Engineer: The target is a CdiI immunity protein domain-containing protein from an unclassified Variovorax: MTELRYLDFDYSEDTEGHGTFDAMASTTPEKTHEVLAEIEQVLAWAQATFPDGRGALDDCATWDYDLQQTRETPRFDTVTFSLVGTEDFCTALRERFALD

The starting binder is a nanobody: QVQLVESGGGSVQAGGSLRLSCVASGDTSGIFQYGWFRQAPGKEREGVAALFKSLGYGYYADSVKGRFTVSLDNAKNTVYLQMNSLKPEDTALYYCAASERPDADADGPDEYAYWGQGTQVTVSA

Computed backbone of the complex, before any changes:
């Protein structure tokens, strides 16, 4: 079981059953690497599990993501990470990373 | 079972540029991160730059930030280190490394399982 120490997702779903997982982490710049390493783990898993599935869900893709990094102050970085996917993707993600 | 082969080292005058290449072969599907390290004679090996494979995001030691750029060509399984504004203190044997650990520390050589043979970079005053 892979433990996520920094990513804490909020979940929402549209009327077509497509889910969105949103996470935001604010850390010192020294720890930003650890946040990005967690995101890398998630993306590596997604690509391995759904290898041809990345893209716009409106174009029949399975999943997509967005990543933003913002320097809030000299002492804090904020990383915002969003995943969107089909019902199958969302179910697999919850199981892989023990999300609730 | 990943093999790494560096190339592109050589001699250059201070202020010059070099681009190092690292070709990864074998099963790279388990690699989370590539790193560049260097070791000068009589010194400990130090981390220079690293890159998250899926994100394509590079990060750097303070001593090289703004001068060096790491990148990945996924189609060729080749990691590059572009070194600009070189200084004599950049003289070292440069190693490419790869990690299968999801939580590898960019500057921790113990976190990397795969290493190349090294390529020499020499910067004269």

How does it sit?

Analyst: Every structure and outcome here is computed rather than measured. Numbering is sequential along each chain, with no antibody scheme.

The binder's CDR2 loop lies against a target helix. Its Phe52 rests on target His33, Leu36, Ala37 and Glu40. Binder Ser54 and Leu55 hydrogen-bond to target Glu40, with Leu55 also covering a hydrophobic patch, while binder Tyr57 and Tyr59 hydrogen-bond to target Gln69 and His33, respectively. Phe32 in CDR1 and Pro102 in CDR3 both meet target Gln41, and binder Ala104 makes a backbone hydrogen bond to target His33.

Engineer: Would Ser54Lys with Leu55Glu be a step backward for this binder?

Analyst: Yes, predicted binding worsens sharply. Ser54 and Leu55 both bond to target Glu40 and touch Leu43, but the variant has no reliable pose. A glutamate at 55 would put negative charge beside Glu40 and against hydrophobic side chains, a plausible penalty.

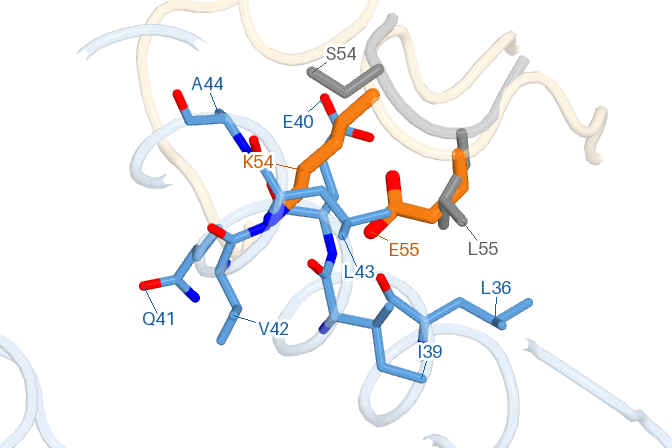
Ser54Lys and Leu55Glu laid onto the earlier pose near target Leu36, Glu40 and Leu43, with old side chains gray, new ones orange and target residues blue. Only one of the repeated predictions is pictured each time, with dashes for its possible hydrogen bonds; the text goes by what most predictions agree on, which may be fewer bonds.

Engineer: Describe how the Phe52Thr, Asp105Leu variant binds compared with the best design so far.

Analyst: It is predicted to bind much more weakly. Its placement is too uncertain to show contacts. Threonine probably cannot cover the stretch of helix that Phe52 does, though the change at Asp105, which only grazes target His33, may also matter.

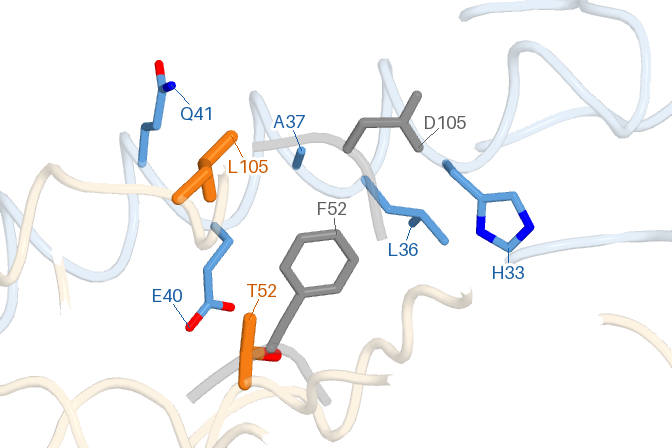
Phe52Thr and Asp105Leu beside target His33, Leu36, Ala37 and Glu40.

Engineer: Do Ala104Asn and Ala106Ser bring about stronger binding?

Analyst: No, modelled binding is about the same. Ala104's backbone bond to target His33 and Ala106's faint touch there both disappear, and neither replacement keeps a lasting contact. Those interactions seem dispensable.

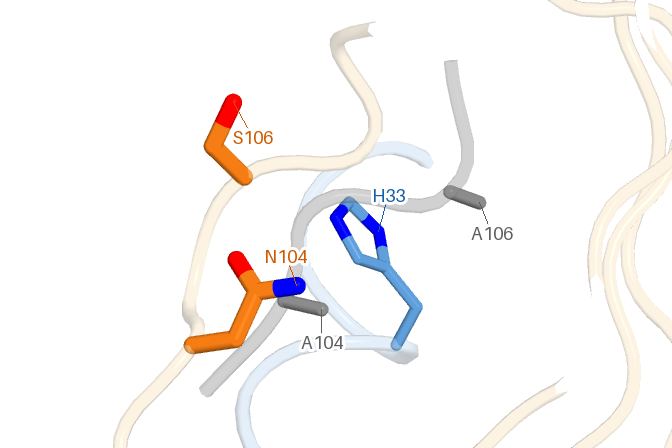
Ala104Asn and Ala106Ser near target His33.

Engineer: Would the Phe52Val, Ser54Met variant bind more weakly or more strongly?

Analyst: Far more weakly, the prediction says, with no dependable pose. Valine offers the helix less surface than phenylalanine, and methionine lacks the hydroxyl that serine gives target Glu40. Either loss could be responsible.

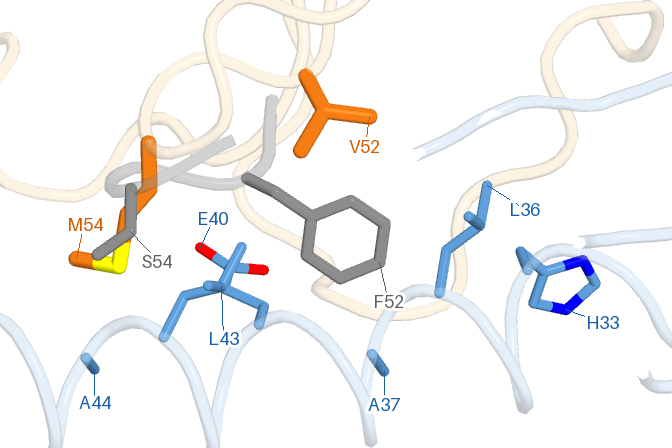
Phe52Val and Ser54Met beside target His33, Leu36, Glu40 and Leu43.

Engineer: Which direction does binding move with Ser54Gly and Leu55Met?

Analyst: Steeply downward in the prediction, and the binder finds no clear position. Glycine removes the side chain that bonds to target Glu40. Methionine stays hydrophobic but is more flexible than leucine, and may settle less well on target Leu36, Ile39 and Leu43.

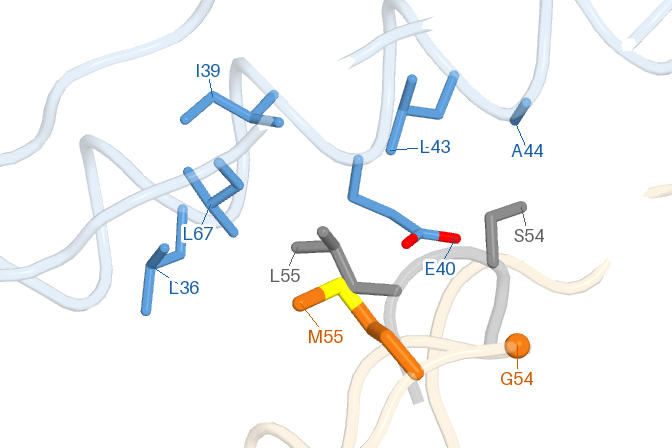
Ser54Gly and Leu55Met laid onto the earlier pose near target Leu36, Ile39, Glu40 and Leu43.

Engineer: Is the effect of Phe32Tyr with Ala104Met on affinity positive, negative, or null?

Analyst: Essentially null, as computed. Tyr32 lies against target Glu40, Gln41 and Ala44 just as phenylalanine does, so the added hydroxyl appears tolerated. Met104 merely brushes target His33, without alanine's backbone bond.

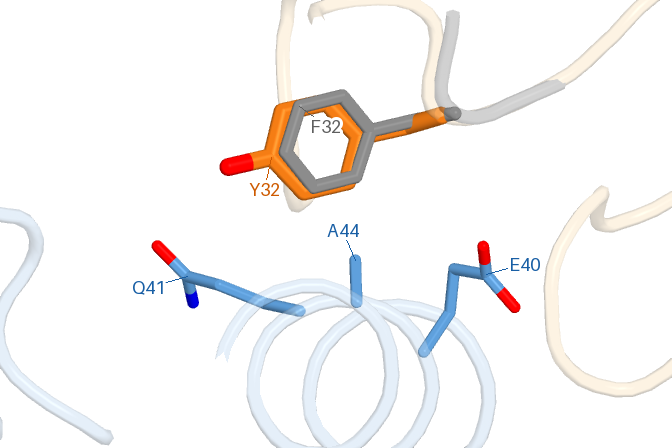
Phe32Tyr beside target Glu40, Gln41 and Ala44.

Engineer: Would Ser54Lys with Tyr57Phe set the binder back?

Analyst: Yes, predicted binding falls a long way, and no trustworthy pose emerges. Two hydroxyls go: Ser54's, which bonds to target Glu40, and Tyr57's, which bonds to target Gln69. Lysine could in principle pair with Glu40, but both variants carrying it fare badly, perhaps because it is too long.

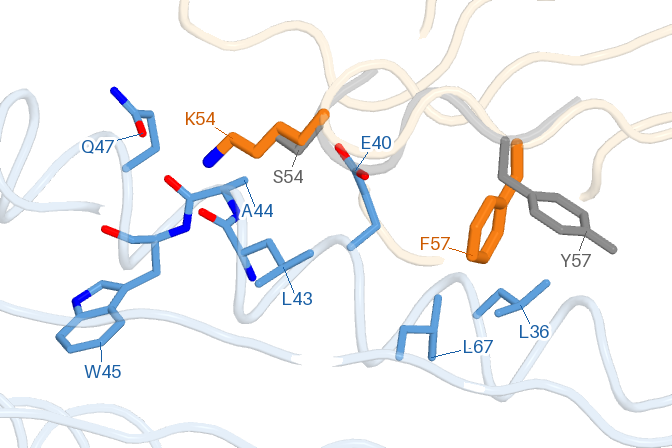
Ser54Lys and Tyr57Phe laid onto the earlier pose near target Leu36, Glu40 and Leu67.

Engineer: How does the Lys53Ala, Asp103Tyr variant compare with the best design so far?

Analyst: It is expected to bind about equally. Ala53 makes a backbone hydrogen bond to target Glu40, which Lys53 hardly reaches. Tyr103 skims target Ala37 and Gln41, where Asp103 has no stable contact. These additions bring no evident net gain.

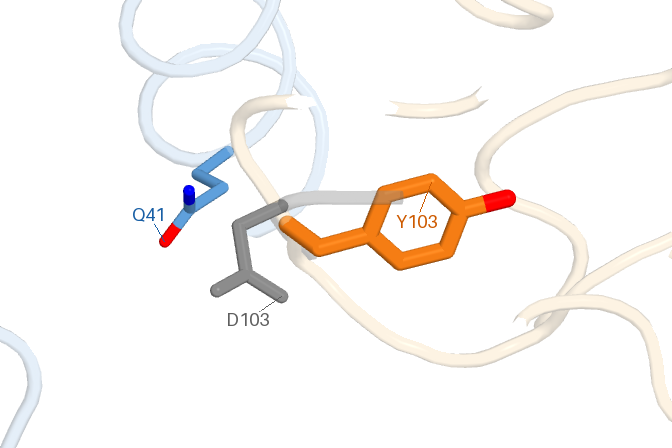
Asp103Tyr near target Gln41.

Engineer: Do Phe52Ile and Ala106Thr strengthen binding?

Analyst: No, modelled binding weakens, and the pose is uncertain. Ala106 is only marginally in touch with target His33, so suspicion falls on position 52. Isoleucine is hydrophobic, but its branched shape may substitute poorly for a flat ring against the helix.

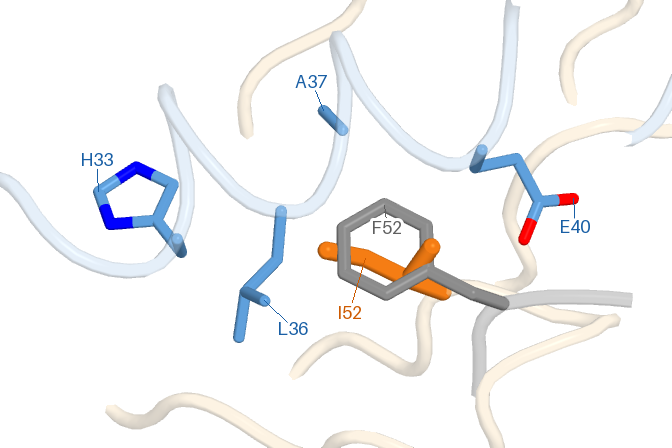
Phe52Ile beside target His33, Leu36, Ala37 and Glu40.

Engineer: Would Phe52Arg with Pro102Leu make binding weaker or stronger?

Analyst: Much weaker, by prediction. The new contacts cannot be assigned. Arginine would bring charge to where Phe52 meets target Leu36 and Ala37, while replacing the rigid proline at target Gln41 could loosen CDR3.

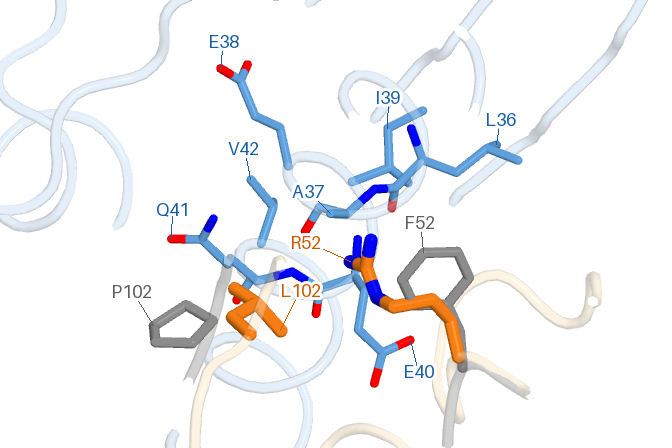
Phe52Arg and Pro102Leu laid onto the earlier pose near target Leu36, Ala37, Glu40 and Gln41.

Engineer: Which way does binding go with Lys53Asn and Pro102Tyr?

Analyst: Far downward, as modelled, leaving no convincing pose. Lys53 scarcely meets target Glu40 and tolerates alanine in an earlier variant. That hints at trouble fitting a bulky tyrosine where Pro102 meets target Gln41, although asparagine could contribute.

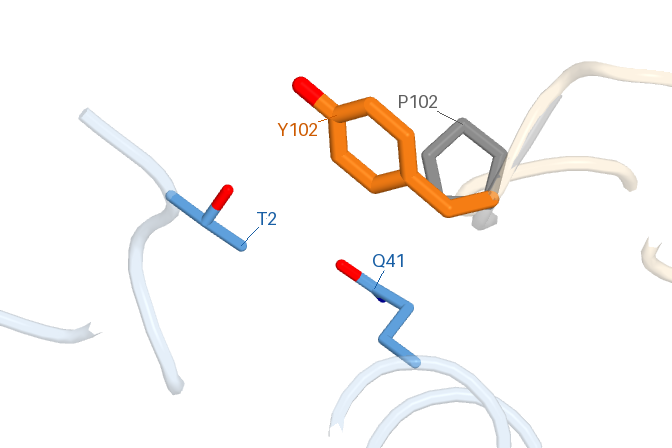
Pro102Tyr laid onto the earlier pose near target Thr2 and Gln41.

Engineer: Is the effect of Ser54Ala with Tyr59Arg positive, negative, or null?

Analyst: Strongly negative for predicted affinity, with the placement unresolved. Alanine cannot make serine's side-chain bond to target Glu40, and arginine replaces a tyrosine that both leans on and bonds to target His33. The starting design remains the best so far.

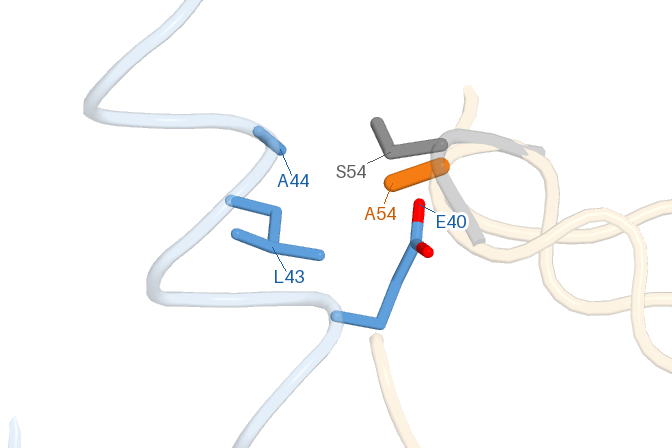
Ser54Ala laid onto the earlier pose near target Glu40, Leu43 and Ala44.

Engineer: Would Ser54Thr with Leu55Ile be a step backward?

Analyst: No, a predicted step forward, and both changes carry into the new best design so far. Thr54 keeps serine's hydrogen bonds to target Glu40 and its contact with Leu43. Ile55 retains the backbone bond to Glu40 and contact with Leu36, but trades packing against target Ile39, Glu40 and Leu43 for Leu67. Threonine's extra methyl may steady the hydroxyl, though the two changes cannot be separated here.

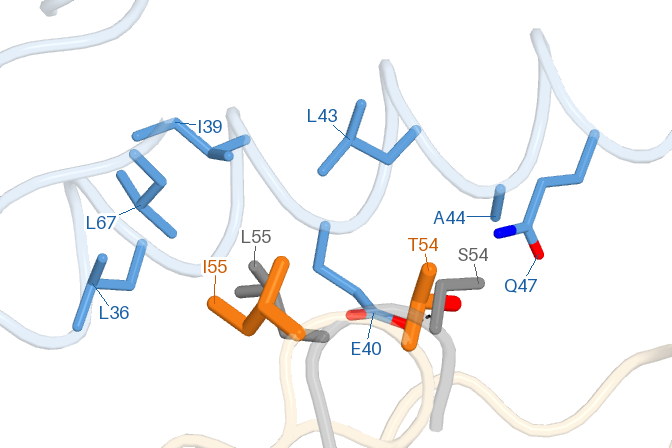
Ser54Thr and Leu55Ile beside target Leu36, Glu40, Leu43 and Leu67.

Engineer: Describe how adding Phe32Leu and Tyr57Ile to that design affects binding.

Analyst: Computed binding stays roughly level, so the pair is not adopted. Leu32 keeps target Glu40 but gives up Gln41 and Ala44. Ile57 keeps target Leu36 but loses the packing and hydrogen bond at Gln69. Neither aromatic ring seems essential.

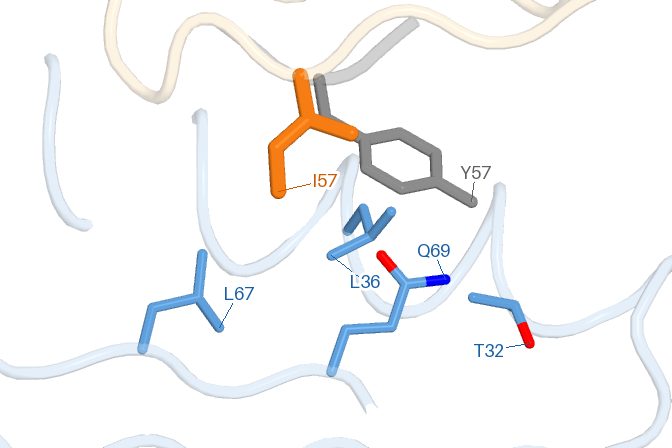
Tyr57Ile near target Leu36, Leu67 and Gln69.

Engineer: Do Phe52Tyr and Ile55Asn give stronger binding than the best design so far?

Analyst: No, predicted binding weakens greatly, and no pose is well supported. Asparagine puts a polar amide where Ile55 touches target Leu36 and Leu67. Tyrosine preserves the ring at 52, but its hydroxyl might crowd the helix.

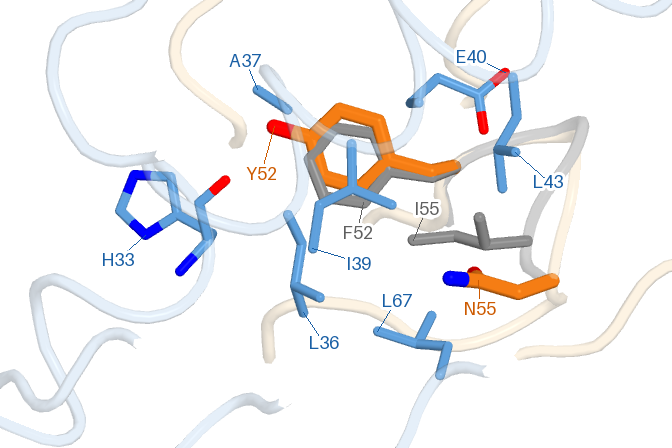
Phe52Tyr and Ile55Asn laid onto the earlier pose near target His33, Leu36, Glu40 and Leu67.

Engineer: Would the Phe32Leu, Ala106Ile variant bind more weakly or more strongly?

Analyst: Much more strongly, according to the prediction, making it the best design so far. Leu32 again touches only target Glu40, dropping phenylalanine's contacts with Gln41 and Ala44, and position 106 has no persistent target contact before or after. The contacts don't explain the gain. Since Phe32Leu is neutral when paired with Tyr57Ile, Ile106 may help, perhaps by supporting CDR3, but it is never tested alone.

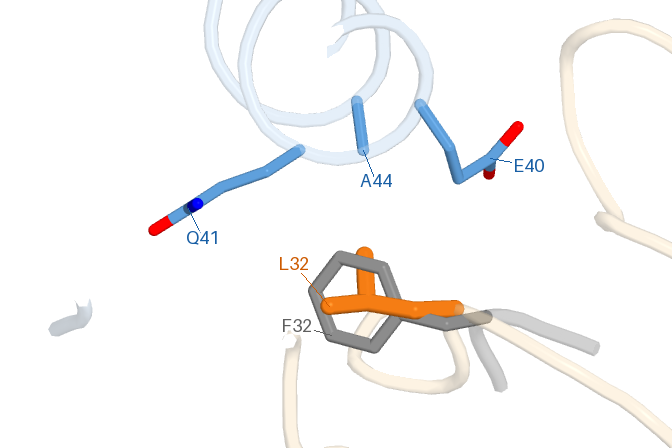
Phe32Leu beside target Glu40, Gln41 and Ala44.

Engineer: Which direction does binding move from there with Leu32Lys and Pro102Gln?

Analyst: Sharply downward, as computed, so neither is kept. Leu32 rests on target Glu40, whereas Lys32 only grazes Glu40 and Ala44, forming no salt bridge. Gln102 still meets target Gln41 but loses the contact that proline makes with target Thr2 in this design. Lost packing or a looser loop could account for it.

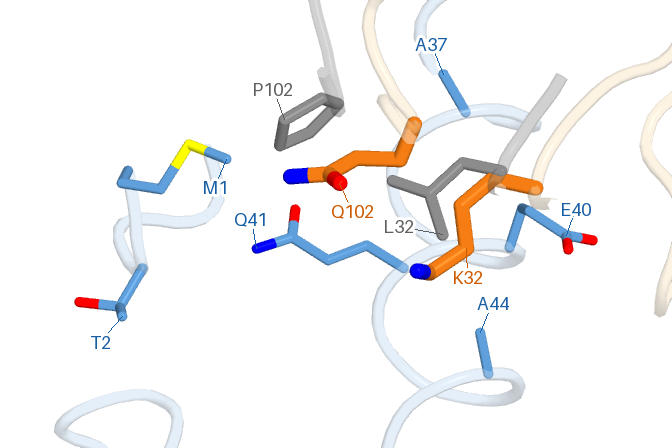
Leu32Lys and Pro102Gln near target Thr2, Glu40, Gln41 and Ala44.

Engineer: Is the effect of Ile55Leu with Tyr57Ile positive, negative, or null?

Analyst: Positive for predicted affinity, and both are kept. The restored Leu55 leaves target Leu67 and again covers Leu36, Ile39, Glu40 and Leu43, with its backbone bond intact. Ile57 holds target Leu36 and gives up Gln69. Leucine may fit this patch better, which would suggest that Thr54 drives the earlier gain, but both comparisons involve paired changes.

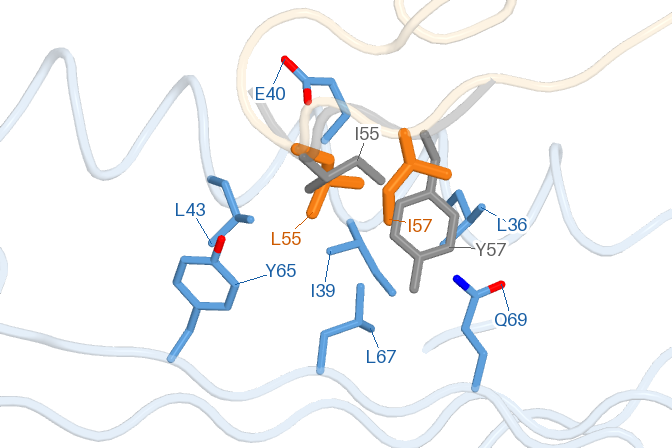
Ile55Leu and Tyr57Ile beside target Leu36, Ile39, Leu43, Leu67 and Gln69.

Engineer: Which design is best overall?

Analyst: The one carrying Phe32Leu, Ser54Thr, Tyr57Ile and Ala106Ile: QVQLVESGGGSVQAGGSLRLSCVASGDTSGILQYGWFRQAPGKEREGVAALFKTLGIGYYADSVKGRFTVSLDNAKNTVYLQMNSLKPEDTALYYCAASERPDADIDGPDEYAYWGQGTQVTVSA

It is predicted to bind far better than the start, with a confidently modelled interface. Binder Tyr59 now touches target His33 without a hydrogen bond, while binder Asp105 bonds to His33 despite lying near the like-charged target Glu34.

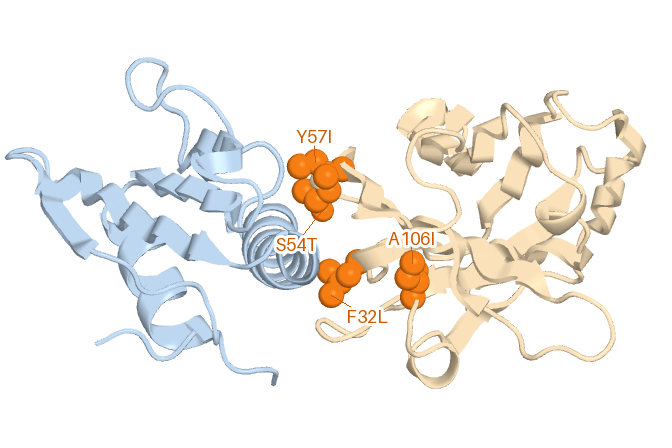
The final complex, with the target pale blue, the binder pale orange and side chains that differ from the start as orange spheres.

Engineer: What does this target want from a binder?

Analyst: The predictions favor hydrophobic cover along the target helix from His33 to Ala44, with hydrogen bonds to Glu40. CDR2 carries most of that: a phenylalanine ring at binder position 52, a small hydroxyl-bearing side chain at 54, and a branched hydrophobic one at 55. They also favor keeping Pro102 against target Thr2 and Gln41 and, on thinner evidence, Tyr59 against His33. Binder positions 32 and 57 accept aromatic or aliphatic side chains, and Leu32 together with Ile106 is favored for reasons the contacts leave open.

Because the changes come in pairs, individual blame is an inference. Still, the predictions argue against replacing Phe52 or Pro102, removing the hydroxyl at 54, putting a polar side chain at 55, or adding positive charge simply because target Glu40 is nearby.